# Designing a minibinder against a Jannaschia Dps family protein

The target is a Dps family protein from the bacterium Jannaschia, and the binder is a helical miniprotein of 74 residues.

Target sequence: MRITTPLVCLCLAMPLPAFAQDTTQSAPEENVPLTEDVRSTSTTALQDTLYDLIAMKHAAHQEHWNVVGIEYYQMHEFFEELYTDLEPYIDMVAERKLALDVIADGRPSAVGENASNAEPEPTETQGSDAIDFLMENWKIVSDRLYERIDATEDDLVTQDLLIAVTALVDKQLWQLRAHTK

Starting binder: SDDLSEAEQAIDAAFDLNERMAALFRRLLRKFREKNKGSSSYESDLRAFARRLFARSGFFDDFRFDEIIDAFLS

Backbone model:
Amino acid sequence: MRITTPLVCLCLAMPLPAFAQDTTQSAPEENVPLTEDVRSTSTTALQDTLYDLIAMKHAAHQEHWNVVGIEYYQMHEFFEELYTDLEPYIDMVAERKLALDVIADGRPSAVGENASNAEPEPTETQGSDAIDFLMENWKIVSDRLYERIDATEDDLVTQDLLIAVTALVDKQLWQLRAHTK
Amino acid sequence: SDDLSEAEQAIDAAFDLNERMAALFRRLLRKFREKNKGSSSYESDLRAFARRLFARSGFFDDFRFDEIIDAFLS
Repeated sequence: MRITTPLVCLCLAMPLPAFAQDTTQSAPEENVPLTEDVRSTSTTALQDTLYDLIAMKHAAHQEHWNVVGIEYYQMHEFFEELYTDLEPYIDMVAERKLALDVIADGRPSAVGENASNAEPEPTETQGSDAIDFLMENWKIVSDRLYERIDATEDDLVTQDLLIAVTALVDKQLWQLRAHTK
Repeated sequence: SDDLSEAEQAIDAAFDLNERMAALFRRLLRKFREKNKGSSSYESDLRAFARRLFARSGFFDDFRFDEIIDAFLS
């Protein structure tokens, strides 16, 4: 399984912008507290993102198993890249919630009830149908991610993570669309 | 029109295949300018903020980066 290296480095650089909002702050220690409203907004956005990313990883993984047809090998490998590249972001999103002192809920039943995107049918799937399904999935999540980026503007560390997630999802959406040309 | 239009066109060109990310970055930079313009550390804070945003997107054209920053400083 391949781990996408750039992702970890980008997340570690996050604390510096926090001191930009008020130049009169004393020693800018990295424990500047969030208000309860900001923390609640951030952890809601993170939990909703966690549901979506887990569902996306599962959808791509299941299509990887069940894809059939003349382009089988290419689809099988491409879908593996999709779900593999999501995995470190799932972990980072969950752990950012924990850093804000809220538990992460990853139960399969909760994901199924709360994720933005539909589950794939448990059937053999032609490559073009799998691509179309994943494209719709990714677009729905991308739309939600942009809303969450805007909602978390008062928590720059969370917003920065959500921007990184969105950049990956949009790259994968571009790759999915390339299969329909 | 305003001083930001060329910088925003540069952002749009850098993300030609991702129009939504370009729109997001334009919006975030405008909000940052509105909130922070006038602070004594505005330039250094703007450069740090913009560099972080563009690193996330994979945009690394330093020539375009300086053009964008110069526009948002004014």

The site is mostly helical. It combines the target's Tyr146, Ile149, Leu156, Ile163, Ala164 and Ala167 with the acidic Asp143, Asp150, Glu153, Asp154, Asp160 and Asp170. The binder faces it mainly with helices 2 and 3. Below, residues numbered above 100 belong to the target, and the rest to the binder.

All structures and outcomes here are computed, not measured: each change's effect is inferred from a model's assessment of the predicted interface. Each design is made from the best design so far and compared with it.

## 1. L24Y/A55M

Here's what L24Y/A55M does to this binder: it lowers predicted affinity. Leu24, on helix 2, originally rests against the target's Ile149, while Ala55, on helix 3, has no steady partner. The changed binder cannot be placed reliably, so its contacts are unknown. Tyrosine may be too bulky here, but its effect cannot be separated from the methionine's. Neither change is kept.

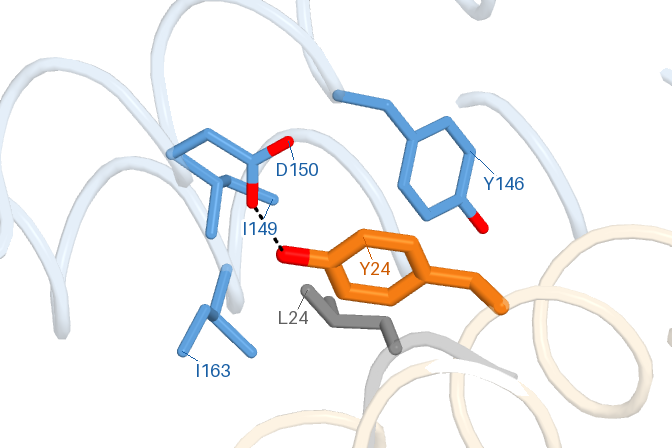
L24Y beside target Tyr146, Ile149, Asp150 and Ile163, with the old side chain gray, the new one orange and target residues blue. Dashes in these pictures mark polar contacts in a single prediction; the description keeps to bonds found in a majority of the models.

## 2. S39T/R52W

The likely effect of S39T/R52W is that predicted binding gets neither stronger nor weaker. On helix 3, Arg52 lies against the target's Asp160 and forms a salt bridge with it. Tryptophan keeps the packing and substitutes a hydrogen bond as the binder shifts, suggesting that the charge is replaceable. Loop position 39 has no lasting contact either way. The starting design stays.

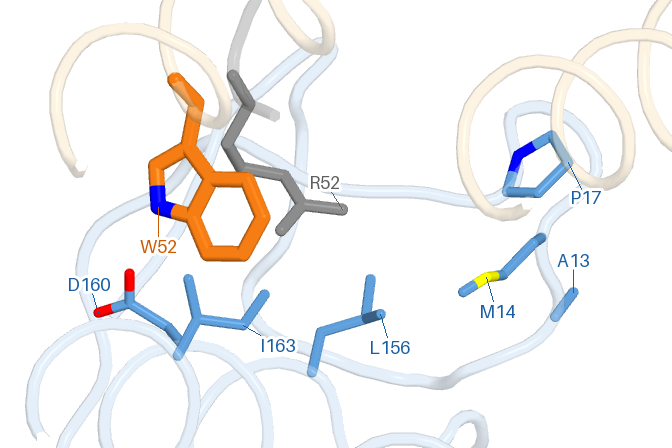
R52W with target residues including Leu156, Asp160 and Ile163.

## 3. N18T

Put simply, N18T is predicted to leave this binder sticking about as before. Asn18, in a loop, nestles against the target's Asp170 and hydrogen bonds to it, whereas the shorter threonine only grazes it. That bond appears dispensable in this setting, but the change is not carried forward.

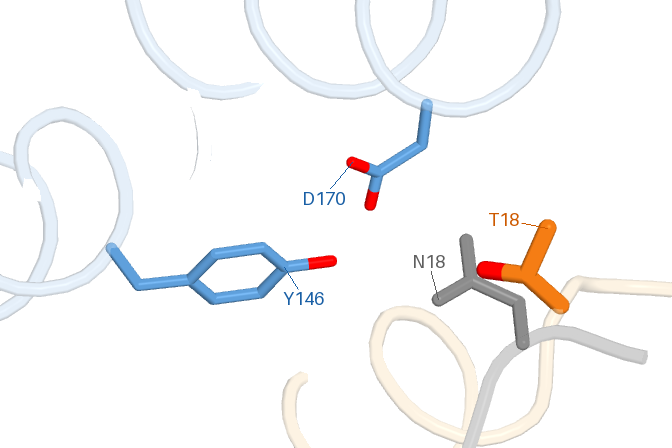
N18T near target Tyr146 and Asp170.

## 4. L17K/L24F

In the model, L17K/L24F lowers affinity. It replaces two packing leucines: loop residue Leu17, against the target's Trp174, and Leu24, against Ile149. No dependable bound arrangement emerges. As in design 1, an aromatic ring at position 24 may fit poorly, though the lysine could also be responsible. Both changes are dropped.

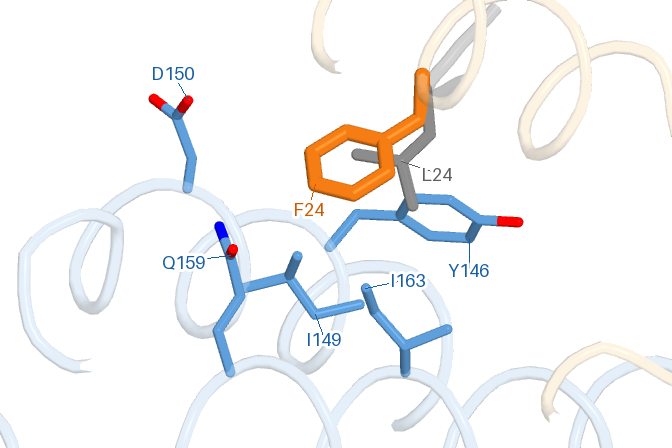
L24F among target Tyr146, Ile149, Asp150, Gln159 and Ile163.

## 5. R56H

The expected effect of R56H is that binding gets stronger. Arg56, on helix 3, forms a salt bridge with the target's Asp160 and touches Ala164. Histidine hydrogen bonds to Asp160 and packs against both Ile163 and Ala164. Its compact ring plausibly suits a spot where an acid borders nonpolar side chains. On helix 2, Leu28 also gains contact with Gln159, and Lys35 a salt bridge to Asp154. This becomes the best design so far.

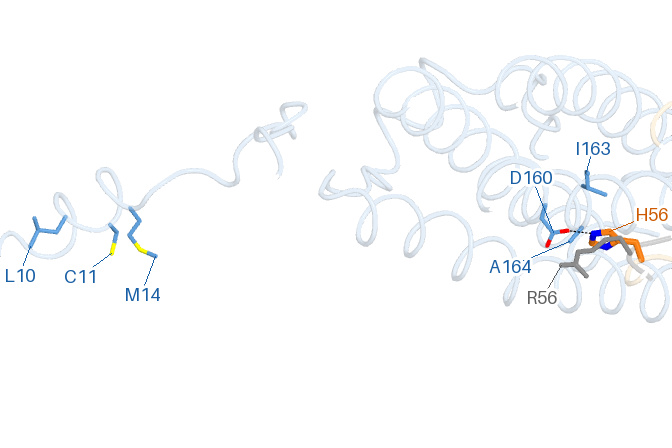
R56H with target residues including Asp160, Ile163 and Ala164.

## 6. F49Y/H56R

Put simply, F49Y/H56R makes the modelled binder stick far less tightly. On helix 3, Tyr49 keeps phenylalanine's contact with the target's Leu156 and adds a hydrogen bond to Gln159. Arg56 regains the Asp160 salt bridge but gives up Ile163, and the binder moves. Undoing design 5 probably explains part of the loss, while the tyrosine's share is unclear. Phe49 and His56 stay.

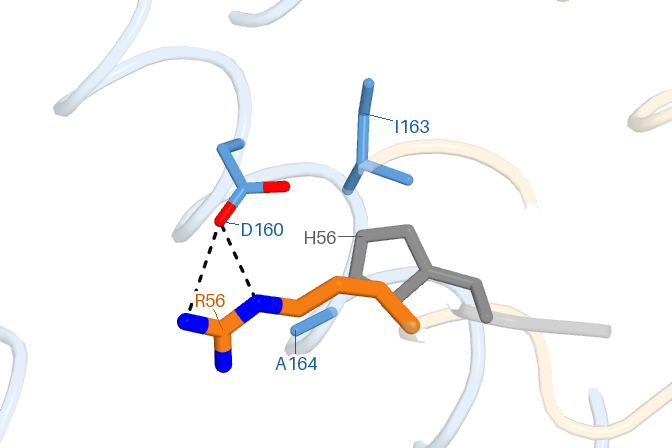
H56R beside target Asp160, Ile163 and Ala164.

## 7. H56N/L73V

Here's what H56N/L73V does: it lowers computed affinity. Asn56 hydrogen bonds to the backbone of the target's Asp160 and lies against Asp160 and Ala164, but lacks histidine's contact with Ile163. Position 73, on helix 4, has no steady target contact before or after. Position 56 is thus the likelier cause, although the pair cannot prove it. Neither change is kept.

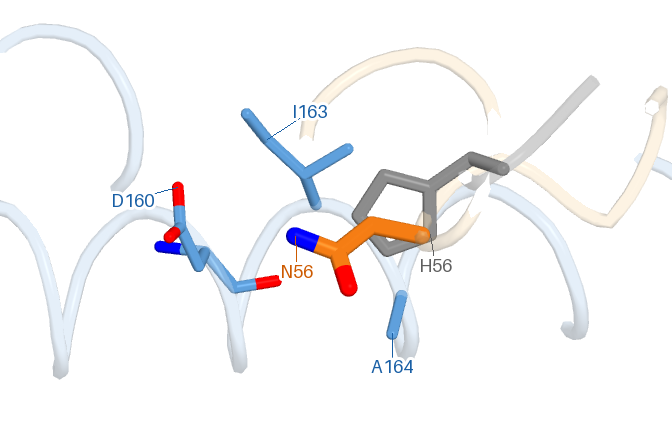
H56N beside target Asp160, Ile163 and Ala164.

## 8. R20E/F25V

With R20E/F25V, binding is expected to get weaker. Both positions are on helix 2. Glu20 still leans on the target's Tyr146, but puts a negative charge near Asp143, where arginine made a salt bridge. The small Val25 loses the contact that phenylalanine had with Ile163. Repulsion, lost packing or both could explain the result, and the pair is discarded.

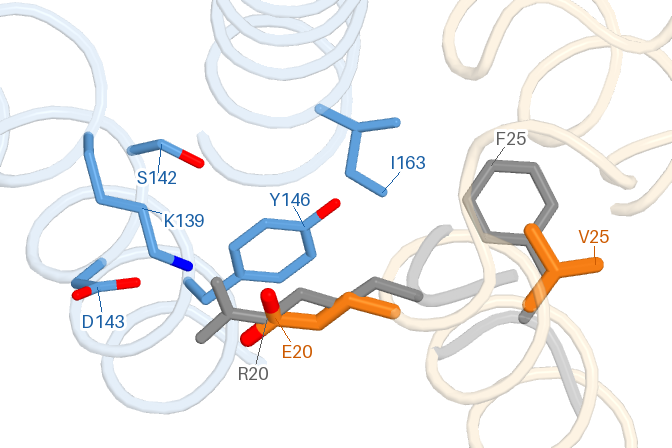
R20E/F25V with target Lys139, Ser142, Asp143, Tyr146 and Ile163.

## 9. N18F

N18F leaves the modelled binder sticking about as tightly as before. The loop trades asparagine's hydrogen bond to the target's Asp170 for aromatic packing against Trp174. The binder repositions, parting Leu28 from Gln159 and Phe49 from Leu156. Gains and losses may roughly cancel, and Asn18 is retained.

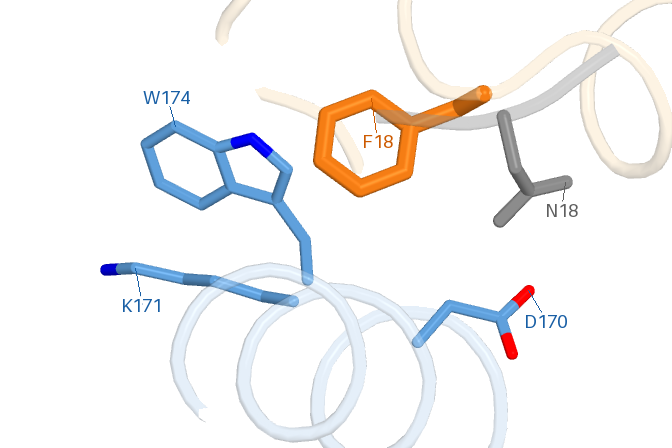
N18F near target Asp170, Lys171 and Trp174, with the old binder laid onto the new pose.

## 10. N18L/R27Q

Here's what N18L/R27Q does to this binder: it reduces predicted affinity. Leu18 cannot make the hydrogen bond to the target's Asp170 and only brushes Trp174. On helix 2, Gln27 keeps just a glancing contact with Asp150, formerly arginine's salt bridge partner. As the binder shifts, Leu17 meets Trp174, while Leu28 leaves Gln159 and Phe49 leaves Leu156. The lost polar pairings may be the cost, but neither change is isolated, and neither is kept.

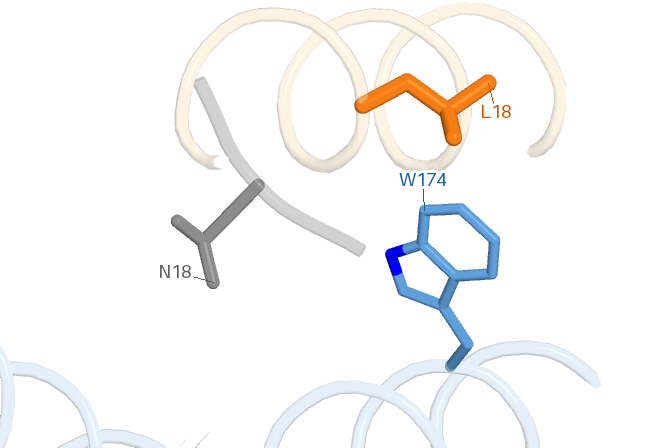
N18L near target Trp174, with the old binder overlaid on the new pose.

## 11. H56V

The predicted effect of H56V is that binding gets weaker. Valine touches the target's Asp160 and Ile163, but loses the hydrogen bond and the Ala164 contact. The binder moves, and Leu28 leaves Gln159. Reaching Ile163 therefore seems insufficient. Alongside arginine and asparagine, this suggests that histidine's advantage is combining a polar bond with packing against both nonpolar neighbours. His56 stays.

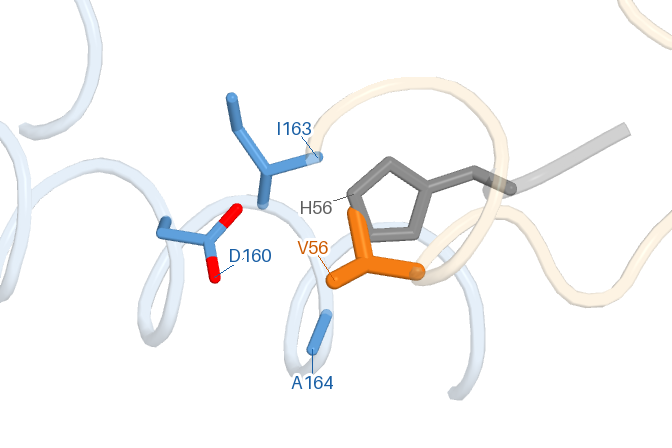
H56V beside target Asp160, Ile163 and Ala164.

## 12. N18D/M21I

Put simply, N18D/M21I is predicted to make this binder stick less tightly. Asp18 sets a like charge beside the target's Asp170, replacing a hydrogen bond. On helix 2, Ile21 keeps methionine's backbone hydrogen bond to Tyr146 and its contact with Ala167, but trades Thr166 for Asp170.

Elsewhere, Arg20 gains hydrogen bonds to Ser142 and Tyr146, and Leu28 moves from Gln159 to Ile163, while Phe25 loses Ile163 and Phe49 loses Leu156. Repulsion and disturbed packing are both plausible causes. The changes are dropped.

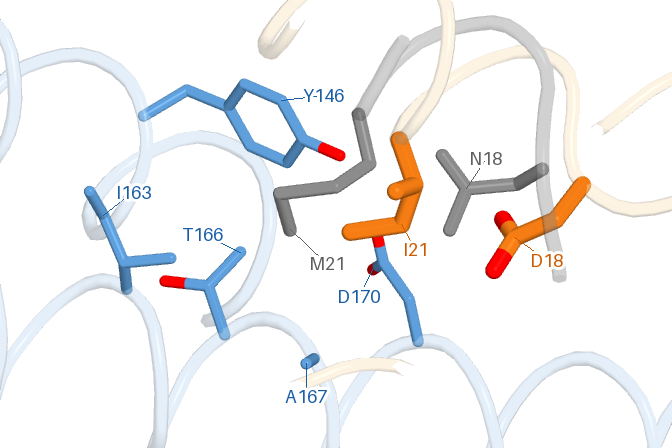
N18D/M21I with target Tyr146, Ile163, Thr166, Ala167 and Asp170.

## 13. K31R

K31R keeps computed affinity essentially unchanged. Lys31, on helix 2, forms a salt bridge with the target's Glu153, and arginine pairs with Asp150 instead. With several acids in reach, either positive side chain apparently finds a partner. Lys31 remains.

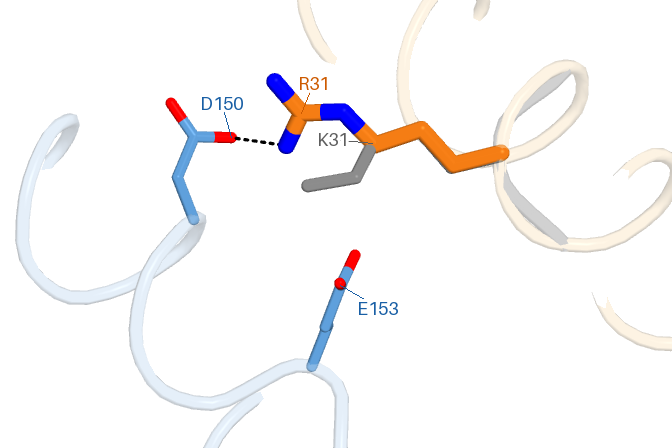
K31R near target Asp150 and Glu153, with the old binder laid onto the new pose.

## 14. S57G

The expected effect of S57G is stronger binding. Position 57 follows His56 on helix 3, and neither serine nor glycine holds a contact with the target. Arg20 gains packing against Asp143, while Leu28, Phe49 and Arg52 lose theirs against Gln159, Leu156 and Asp160, respectively. These contacts do not explain the improvement. S57G joins R56H in the best design so far.

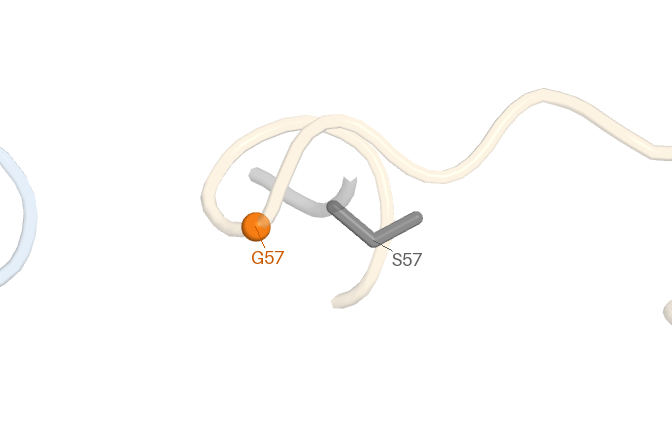
S57G, with the old binder overlaid on the new pose and no target residue close enough to draw.

## 15. K35R

Put simply, K35R leaves the modelled binder sticking much as before. Lys35, on helix 2, by now only skims the target's Asp154, whereas arginine forms salt bridges with both Glu153 and Asp154. The binder shifts, restoring the packing of Phe49 against Leu156 and Arg52 against Asp160, but losing that of Arg20 against Asp143. Extra salt bridges need not help, perhaps because charged groups must shed water to pair. Lys35 stays.

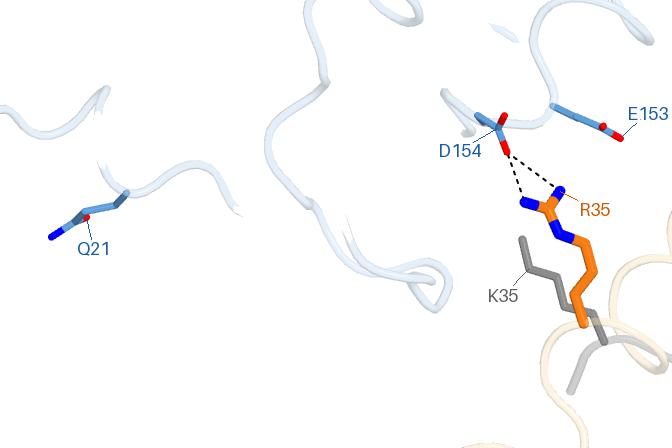
K35R with target residues including Glu153 and Asp154.

## 16. L17H/S41T

Here's what L17H/S41T does to this binder: it raises predicted affinity. Both positions lie in loops, and neither steadily touches the target before or after, since Leu17 has already lost its initial contact with Trp174. Elsewhere, Arg20 stops packing against Asp143. The contacts offer no explanation, and neither change can be credited alone. Both enter the best design so far.

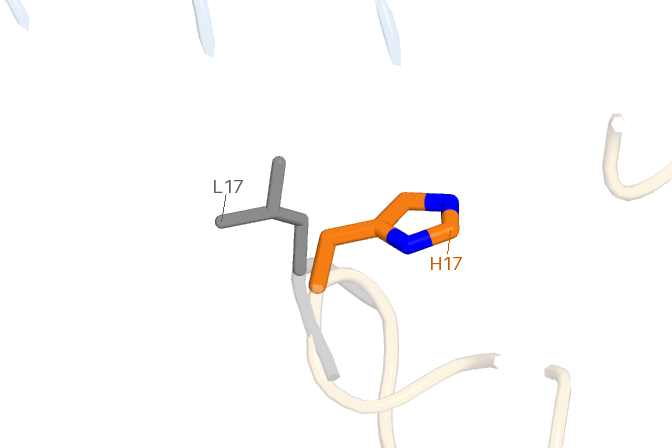
L17H, with no target residue near enough to draw.

## 17. L28N/H56N

With L28N/H56N, predicted binding gets much weaker. Beforehand, His56 hydrogen bonds to both the side chain and backbone of the target's Asp160, and fits against Asp160, Ile163 and Ala164. Leu28 lightly touches Gln159 and Ile163. Afterwards, the model finds no trustworthy placement. Losing histidine probably matters, as in earlier designs, and a polar residue at position 28 may add to the damage. Both changes are rejected.

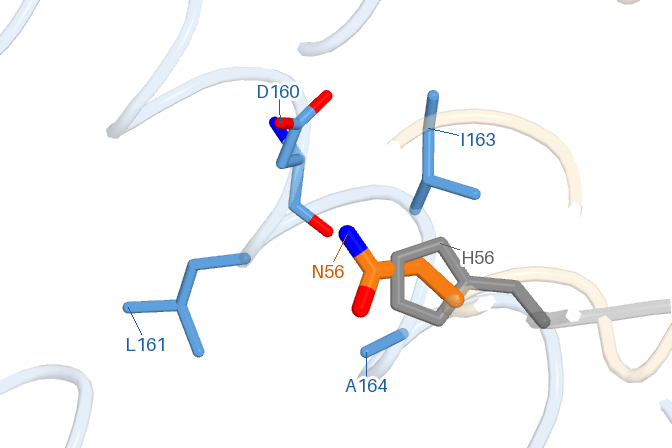
H56N with target Asp160, Leu161, Ile163 and Ala164.

## 18. N18F

Put simply, N18F now makes the modelled binder stick far less tightly. Phenylalanine lies against the target's Asp170 and Trp174 but forfeits the hydrogen bond to Asp170. The binder shifts, and Lys35 loses the salt bridge it had regained with Asp154. The same change is roughly neutral in design 9, before S57G and L17H/S41T, so its effect appears to depend on the surrounding sequence. Asn18 stays.

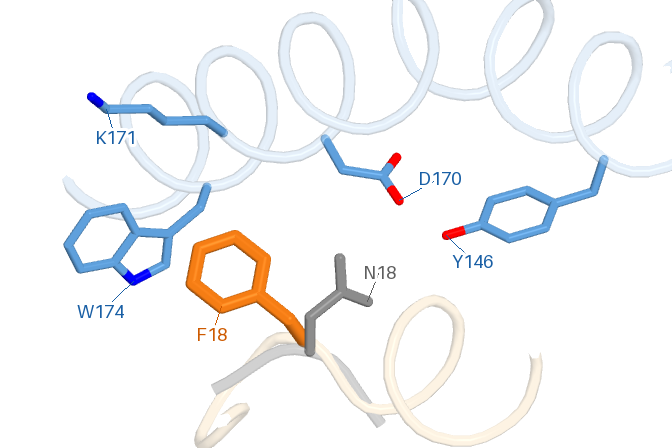
N18F with target Tyr146, Asp170, Lys171 and Trp174.

## The best design overall

Design 16 is the best, carrying L17H/S41T/R56H/S57G. It is predicted to bind far better than the start, and its interface is modelled with confidence.

Final binder: SDDLSEAEQAIDAAFDHNERMAALFRRLLRKFREKNKGSSTYESDLRAFARRLFAHGGFFDDFRFDEIIDAFLS

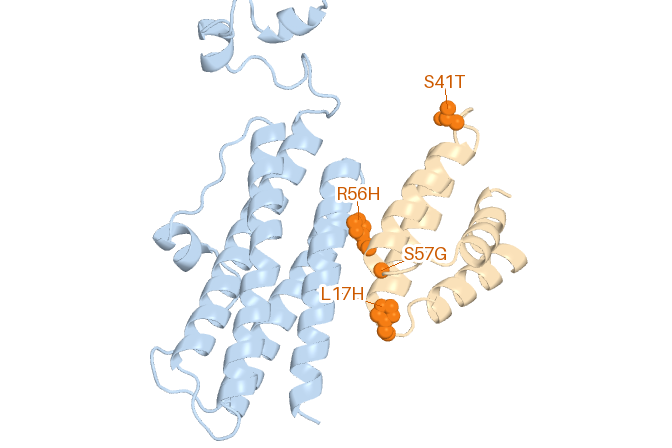
The final complex, with the target pale blue, the binder pale orange and side chains that differ from the start as orange spheres.

## What this target wants from a binder

The predictions favor a nonpolar centre bordered by partners for the target's acids. On binder helix 2, Met21 covers Thr166 and Ala167, Leu24 meets Tyr146 and Ile149, and Phe25 meets Ile163. Around them, Arg20, Arg27, Lys31, Lys35 and Arg52 pair with Asp143, Asp150, Glu153, Asp154 and Asp160, respectively. Arginine serves about equally well at positions 31 and 35, and position 52 appears to tolerate tryptophan.

The clearest preference is histidine at position 56, bonding to Asp160 while packing against Ile163 and Ala164. Asparagine at position 18 offers Asp170 a neutral hydrogen bond partner. Glycine at 57 and the His17/Thr41 pair are also favored, though they make no steady target contact.

The predictions argue against replacing His56, and against phenylalanine at 18 in the final sequence. More tentatively, because the evidence comes from paired changes, they disfavor aromatic rings at 24, a small side chain at 25, losing the positive charge at 27, and acids at 18 or 20, where they face the target's own.